A glutamate near the end of a helix of the flagellar protein FliT marked one edge of the site addressed by this nanobody. The rest of the site ran along that helix and a second one, mixing leucines with charged and polar side chains. All structures and binding effects described here were computed, and it would take experiments to confirm them.

FliT target: MDRLRRNQFNKIICLSKEMLDRAGELEWEKVALLEVSRKQLVMRCFSRPTTEHDSEEVAGMIKEILDLNQQVSELGKQSQEQLGTEIHAHNRGRAATSAYLSHTR

Starting nanobody: EVQLQESGGGLVQAGGSLRLSCAASGSTGDIGSTGWYRQAPGKQREVVAVIFRRGNTIYVDSVKGRFTISRDNAKNTVYLQMNSLKPEDTAVYYCNVRLGHNRGDQEWGKGTLVTVSS

Predicted structure:
Amino acid sequence: MDRLRRNQFNKIICLSKEMLDRAGELEWEKVALLEVSRKQLVMRCFSRPTTEHDSEEVAGMIKEILDLNQQVSELGKQSQEQLGTEIHAHNRGRAATSAYLSHTR
Amino acid sequence: EVQLQESGGGLVQAGGSLRLSCAASGSTGDIGSTGWYRQAPGKQREVVAVIFRRGNTIYVDSVKGRFTISRDNAKNTVYLQMNSLKPEDTAVYYCNVRLGHNRGDQEWGKGTLVTVSS
Repeated sequence: MDRLRRNQFNKIICLSKEMLDRAGELEWEKVALLEVSRKQLVMRCFSRPTTEHDSEEVAGMIKEILDLNQQVSELGKQSQEQLGTEIHAHNRGRAATSAYLSHTR
Repeated sequence: EVQLQESGGGLVQAGGSLRLSCAASGSTGDIGSTGWYRQAPGKQREVVAVIFRRGNTIYVDSVKGRFTISRDNAKNTVYLQMNSLKPEDTAVYYCNVRLGHNRGDQEWGKGTLVTVSS
């Protein structure tokens, strides 16, 4: 894997880790902003085909991203349920969570 | 730096229970989350349960309702209570911590084997 693509994957992983940290702190508006930045980078990173020799390394990096996404998604589902039992304590928080969950489908 | 010590694994019959413990030492104030991952033979490591600094938790769907993650801050220890165990729960279970402050490092335990016989 060339240096540019490795750097792009590393940035995607770093953004995914930050999204998990922010989701753990219930900062869903920040998660949504990070997802926008990550999506742009993912599109650039996968604009080139993966070589046969890179496939195992790429698969490992993708698995880490998917594991992080799974955790963020589960936190989003939990936060959405909690907001439903609190009298819309903050509509903005619920809207940001819903936008994130719709996007990751 | 954080050091992790796992305990509580073993052999149990299907339907039985085990409690895993993960004791953390060192710079534990930096921990953002503590969790359990598992790896069965020939499979990739997967998340099982995670508890975050604020006390919120997540579980993989296959263990929801059967496993409970909890934390004792006085002992710097996280527990995984595993009830209604099934043969498919057989795996090496790893404790993991993620340090907070965005891109925190991870630390992994050495793993503890859980074998569930039918």

Residues were numbered sequentially along each chain, not by an antibody scheme. In the starting model that glutamate, FliT Glu25, formed salt bridges with Arg53 and Arg54 in the nanobody's CDR2 loop. Phe52 and Ile58 of the same loop lay against FliT Leu75, CDR3 sat near FliT Glu18 and Asp21, and framework residues met the second helix. Every substitution was made in the nanobody, and each mutant was compared with its parent, the best design up to that point.

The first mutant combined R54Y in CDR2 with H101I in CDR3. Arg54 had packed against FliT Glu25 and paired with its charge, while His101 had only grazed FliT Asp21. The mutant was a much poorer predicted binder and could not be placed reliably on the target. Losing the charge pair was a plausible cause, though the effects of the two substitutions could not be separated.

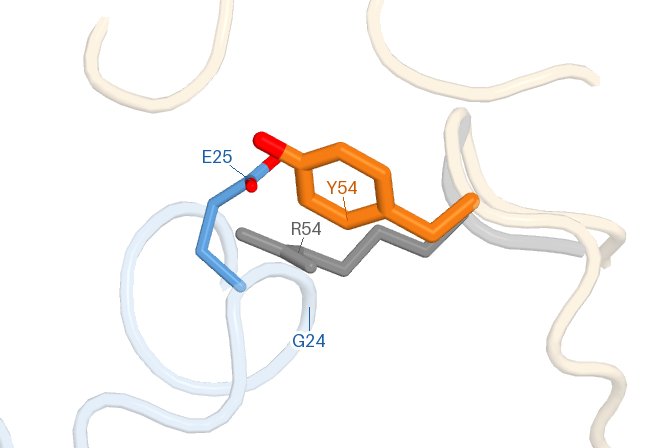
R54Y laid onto the parent's pose near FliT Gly24 and Glu25, with the old side chain in gray, the new one in orange and target residues in blue. Throughout, dashed lines are the polar contacts of just the one model drawn; the discussion ignores those that don't recur across predictions.

R54A removed the same partner of FliT Glu25 and came with R103P, at a CDR3 arginine that had no lasting target contact. The calculation disfavored the pair, and no dependable pose emerged. Alanine could not form a salt bridge, and proline may also have restricted the shape of CDR3.

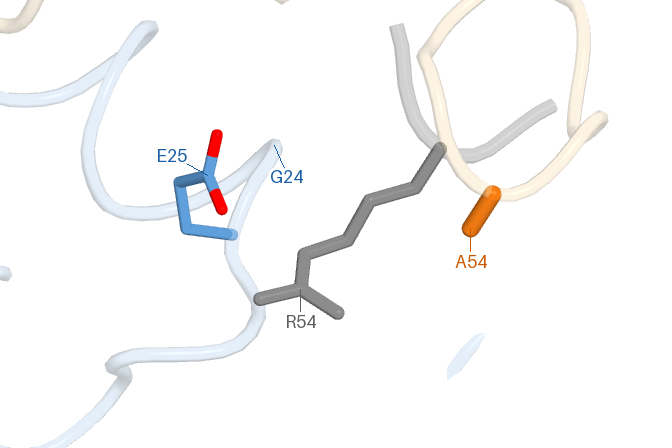
R54A beside FliT Gly24 and Glu25.

N102T changed a CDR3 asparagine that rested against FliT Glu18 and hydrogen-bonded through its backbone to FliT Asp21. Predicted binding was essentially unchanged, and the parent was retained. Thr102 only brushed Asp21, but nanobody Arg98 gained a salt bridge to that aspartate and contacts with FliT Lys17. Elsewhere, nanobody Asn56 lost its hydrogen bond to the backbone of FliT Gly24. The gains and losses appeared to cancel.

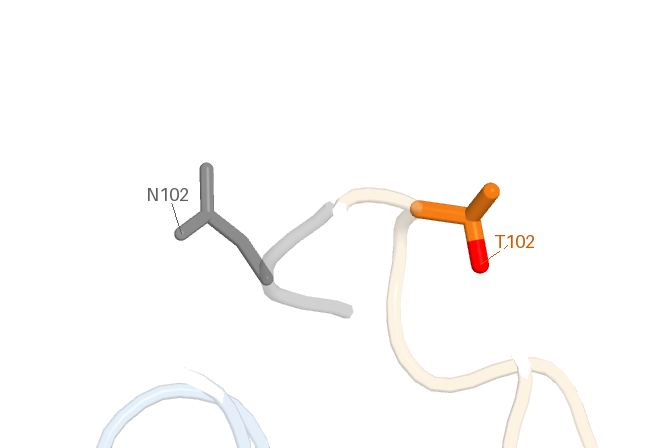
N102T, with the parent laid onto the mutant's pose and no FliT residue near enough to draw.

I58R put a long, charged side chain in place of the CDR2 isoleucine that lay against FliT Gln71, Glu74 and Leu75. It was predicted to diminish binding sharply and left the pose uncertain. Although Glu74 offered an opposite charge, the position probably needed a compact nonpolar group to cover Leu75 and the hydrocarbon portions of its polar neighbors.

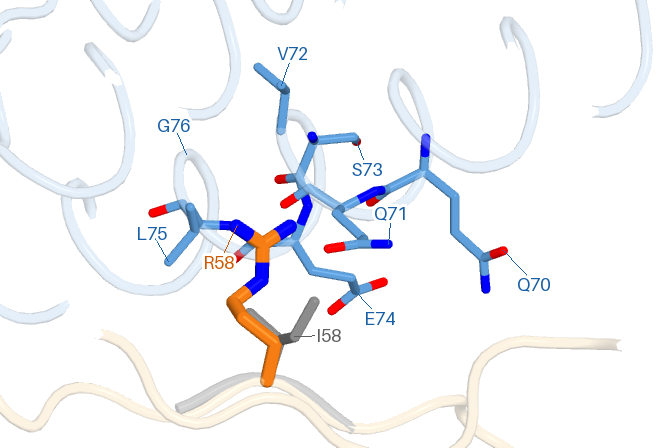
I58R laid onto the parent's pose, along FliT residues Gln70 to Gly76.

F52L exchanged an aromatic ring for a smaller aliphatic group where CDR2 met FliT Leu20, Gly24 and Leu75. This mutant was strongly disfavored by the calculation, with no trustworthy pose to inspect. Lacking a side chain, Gly24 left room for a flat ring to lie close to the helix. Leucine was hydrophobic too, but likely could not fill that space.

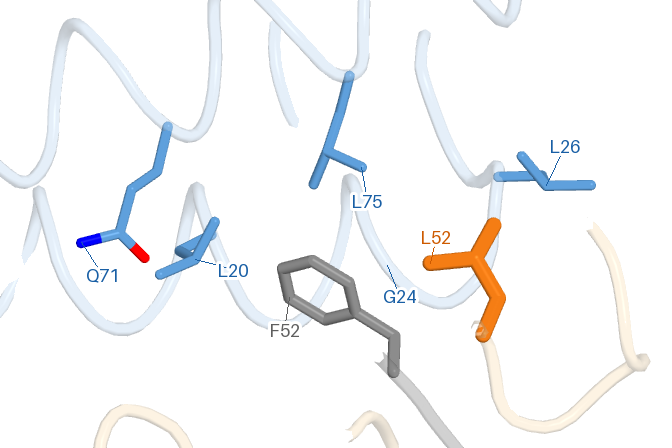
F52L among FliT Leu20, Gly24, Leu26, Gln71 and Leu75.

R98Y replaced a CDR3 arginine that made only glancing contact with FliT Lys17, Leu20 and Leu68. The result was a poorer predicted binder whose placement was unresolved. Such light contacts did not explain the loss, although the N102T model had suggested that Arg98 could form a salt bridge with FliT Asp21, which tyrosine could not.

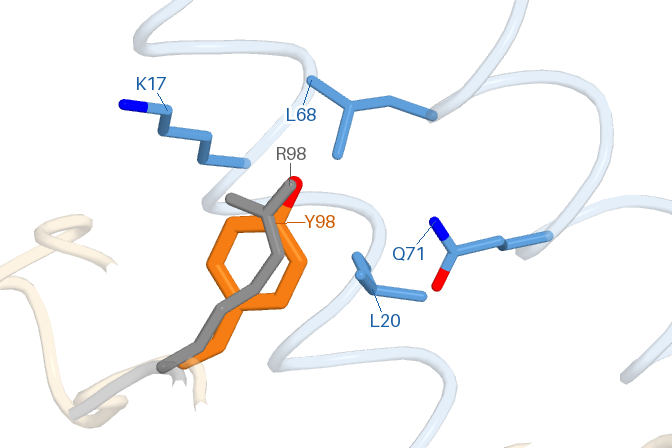
R98Y near FliT Lys17, Leu20, Leu68 and Gln71.

R53G deleted the side chain of the other CDR2 arginine paired with FliT Glu25. The substitution was predicted to diminish binding, and the complex had no well-defined arrangement. The missing salt bridge was the simplest explanation, though glycine may also have loosened the loop.

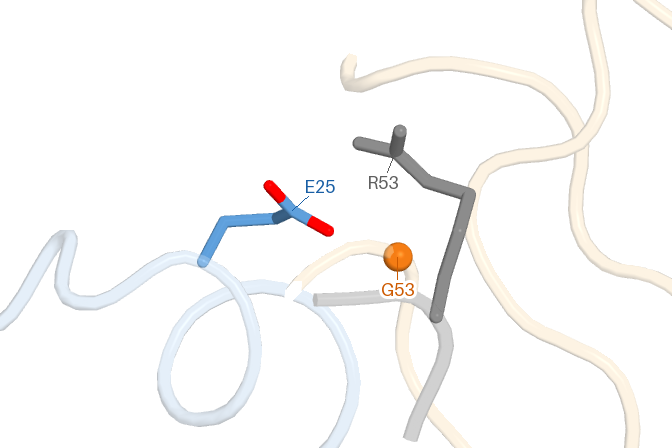
R53G beside FliT Glu25.

G100R added a positive side chain at a CDR3 glycine that had just skimmed FliT Asp21. The mutant was a better predicted binder and became the parent. Arg100 touched FliT Asp21 and Glu25 only lightly, while nanobody Arg98 came to rest on FliT Leu20. Nanobody Val47 and Asn56 lost their respective contacts with FliT Gln71 and Gly24, and nanobody Asp61 no longer sat near the like charge of FliT Glu74. With no new salt bridge, the gain may have come from general attraction to this acidic patch.

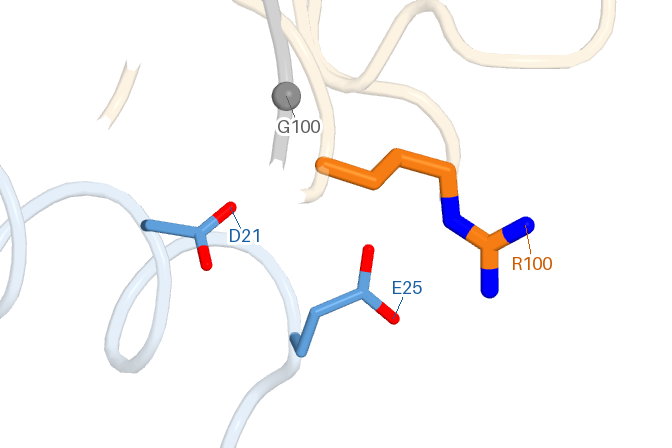
G100R near FliT Asp21 and Glu25.

R54N placed a short, neutral amide at position 54. In the new parent, Arg54 lay against FliT Glu25 and Leu26, bonding to both the carboxylate and the backbone of the glutamate. The calculation heavily disfavored the substitution and gave no reliable pose. Made alone, this change pointed to Arg54 itself: polarity apparently could not replace its charge and reach.

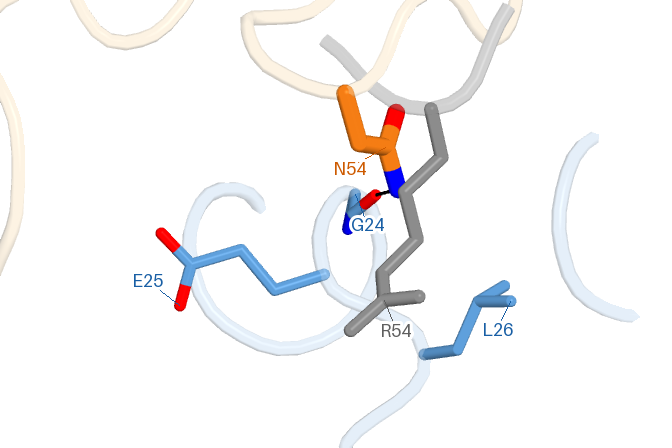
R54N near FliT Gly24, Glu25 and Leu26.

I58Q introduced an uncharged polar side chain where the nanobody's isoleucine still covered FliT Gln71, Glu74 and Leu75. It made a far poorer predicted binder, with no settled position on the target. Since glutamine and arginine had fared alike, the likely problem was the loss of branched, nonpolar packing.

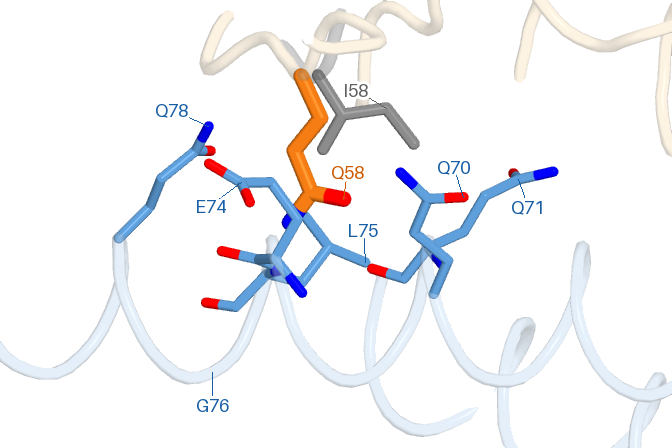
I58Q laid onto the parent's pose near FliT Gln71, Glu74, Leu75 and Gln78.

F52Y and N56I were made together in CDR2. Phe52 had packed against FliT Leu20, Gly24 and Leu75, whereas Asn56 had scarcely reached FliT Leu26, Leu75, Gln78 and Ser79. The pair was predicted to diminish binding. Tyr52 kept the ring's partners and Ile56 met FliT Leu75 and Gln82, but neighboring contacts shifted. Nanobody Ile58 traded FliT Gln71 for Gln78, the backbone hydrogen bond to Gln78 passed from nanobody Thr57 to Tyr59, and nanobody Arg54 left FliT Leu26. A hydroxyl in a nonpolar patch could have been costly, but so could a β-branched side chain at position 56.

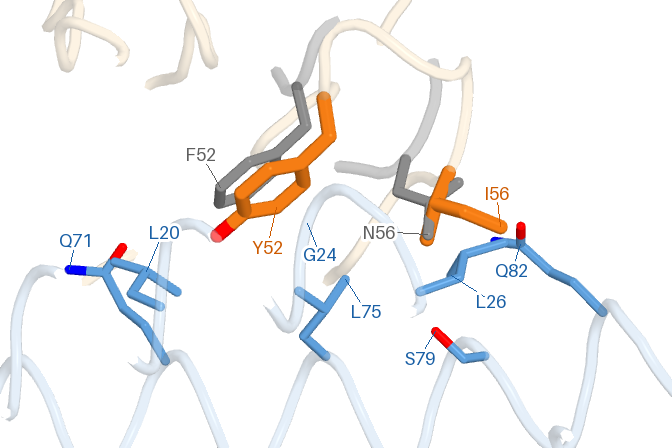
F52Y and N56I near FliT Leu20, Gly24, Leu75, Ser79 and Gln82.

N56R, on its own, lengthened that same loosely engaged CDR2 side chain. It was predicted to boost binding and was carried forward with G100R. Arg56 stretched across FliT Leu26, Leu75, Gln78 and Ser79, hydrogen-bonding to Ser79 and to the backbone of Leu75. It formed no salt bridge, so the benefit probably came from reaching a surface that asparagine had left mostly uncovered.

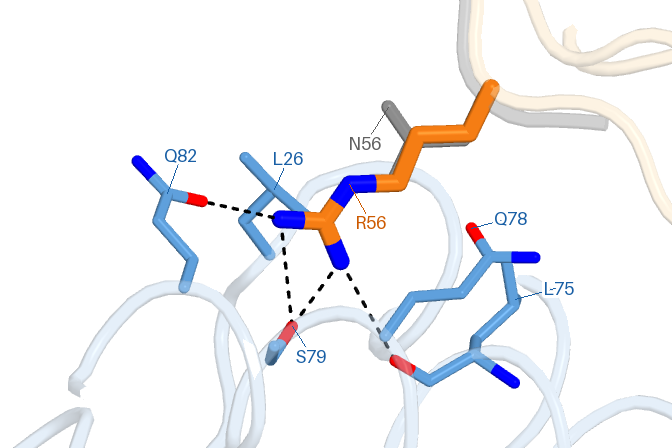
N56R near FliT Leu26, Leu75, Gln78, Ser79 and Gln82.

Q106E gave a negative charge to a CDR3 residue in faint contact with FliT Lys17 and Glu64. The calculation favored this mutant, which became the parent. Glu106 formed a salt bridge with Lys17, plausibly offsetting the positive charge of nanobody Arg98, now also close to that lysine. In the framework, Gln44 moved from FliT Lys63 to Gly60, and Tyr37 lost its hydrogen bond to FliT Gln71. The new charge pair seemed to outweigh the losses.

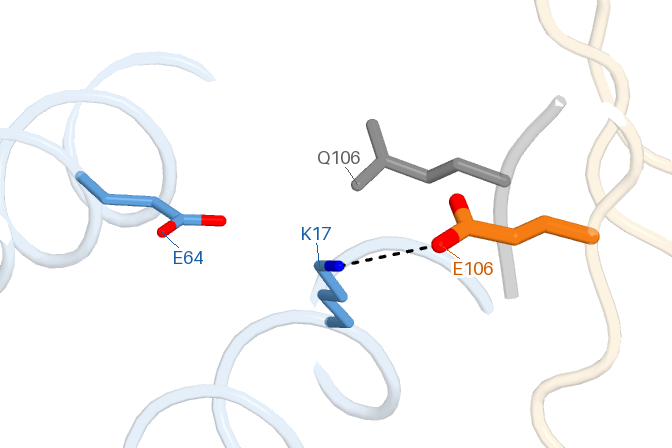
Q106E near FliT Lys17 and Glu64.

G104W placed a bulky indole at a CDR3 glycine with no persistent target contact. The mutant was a poorer predicted binder, even though Trp104 lay against FliT Lys17, Glu18 and Asp21. Nanobody Tyr37 and Gln44 returned to their earlier partners, and framework Val47 lost a contact with FliT Gln71 that it had regained in the parent. These contacts gave no clear explanation; perhaps the loop needed glycine's flexibility, or the ring screened charged groups from water.

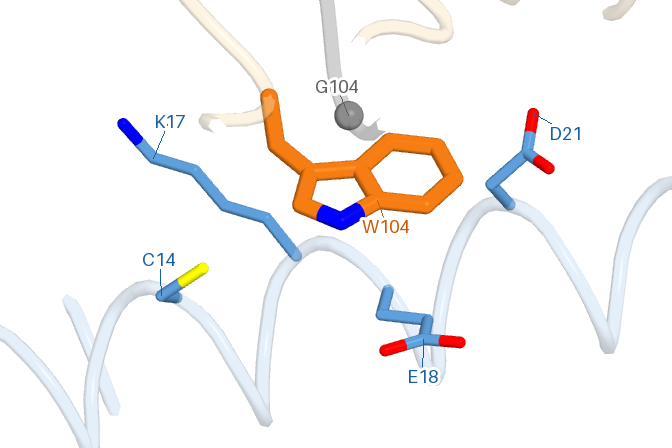
G104W near FliT Cys14, Lys17, Glu18 and Asp21.

R53L and R98P replaced arginines in CDR2 and CDR3 at once. Arg53 had paired with FliT Glu25, and Arg98 by now packed against FliT Lys17 and Asp21, with a salt bridge to the latter. Together they were predicted to diminish binding greatly, and no credible pose was found. This agreed with the earlier single substitutions at both positions, although backbone distortion by proline may have added to the loss of charge.

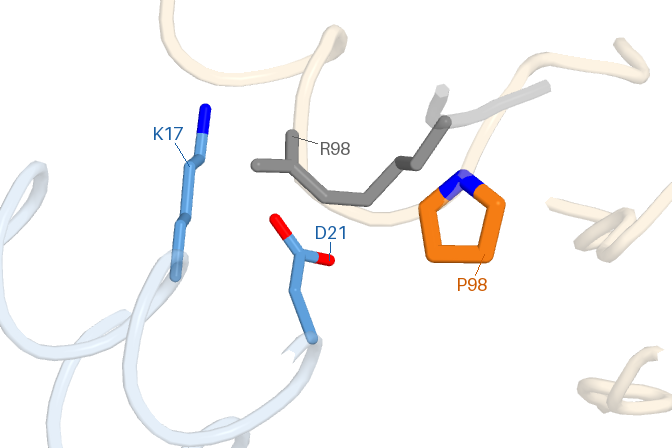
R98P laid onto the parent's pose near FliT Lys17 and Asp21.

R54A was next combined with N102D. In this parent, Arg54 held FliT Glu25 and Leu26, and CDR3 Asn102 hydrogen-bonded to FliT Arg22. The mutant was strongly disfavored by the calculation. Ala54 merely grazed FliT Gly24, Asp102 found no stable partner, and nanobody Arg53 also lost its salt bridge to Glu25. Losing hold of that glutamate likely mattered, and an added negative charge near the acidic patch may have compounded it.

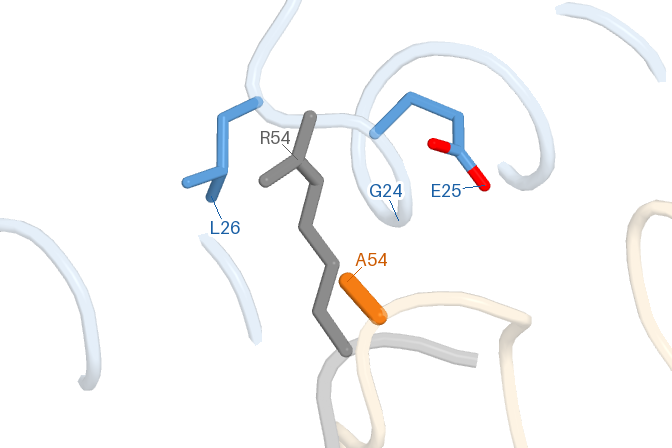
R54A near FliT Gly24, Glu25 and Leu26.

R56L was paired with D105Y. Arg56 in CDR2 had packed along FliT Leu75, Gln78 and Ser79 and supplied hydrogen bonds there, while Asp105 in CDR3 had no consistent target contact. The pair was predicted to boost binding, and both were kept. Leu56 packed only against Leu75 and Tyr105 found no steady partner, but nanobody Arg100 and Arg103 settled onto FliT Glu25 and Glu18, respectively. Leucine may have suited the nonpolar surface, or removing a negative charge may have helped CDR3 approach the acidic helix. Neither substitution could be credited alone.

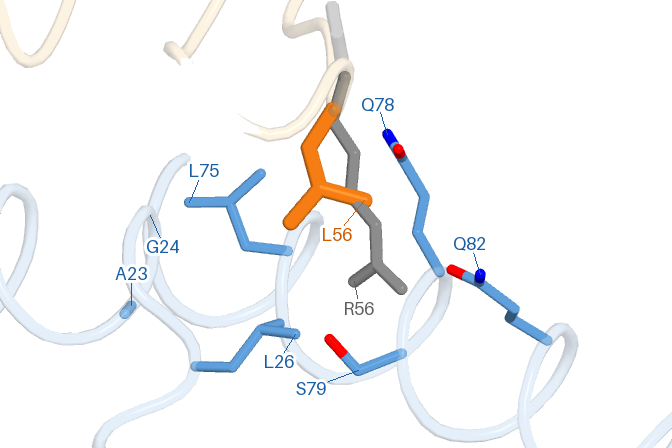
R56L near FliT Gly24, Leu26, Leu75, Gln78 and Ser79.

That mutant was the best design overall and a far better predicted binder than the starting nanobody, with a confidently modelled interface. Its net substitutions were N56L, G100R, D105Y and Q106E.

Final nanobody: EVQLQESGGGLVQAGGSLRLSCAASGSTGDIGSTGWYRQAPGKQREVVAVIFRRGLTIYVDSVKGRFTISRDNAKNTVYLQMNSLKPEDTAVYYCNVRLRHNRGYEEWGKGTLVTVSS

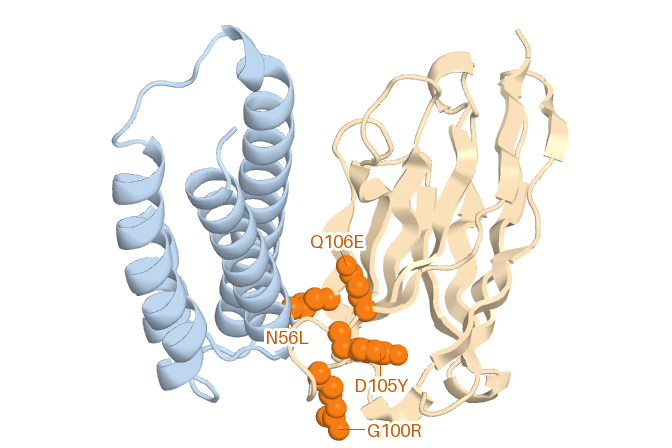
The final complex, with FliT in pale blue, the nanobody in pale orange and the side chains that differ from the start as orange spheres.

Taken together, the predictions favored a nonpolar CDR2 center bordered by complementary charges. The center called for an aromatic ring at nanobody position 52, over FliT Leu20, Gly24 and Leu75, and a branched hydrophobic side chain at 58, against FliT Gln71 and Leu75. Position 56 was more permissive: arginine was favored, as was leucine alongside D105Y, though isoleucine alongside F52Y was not. Around FliT Asp21 and Glu25, the calculation preferred arginines at nanobody positions 53, 54, 98 and 100, while FliT Lys17 was matched by a glutamate at nanobody position 106. The predictions argued against removing the arginines at 53, 54 or 98, shrinking Phe52 to leucine, making position 58 polar or charged, and putting tryptophan in place of Gly104.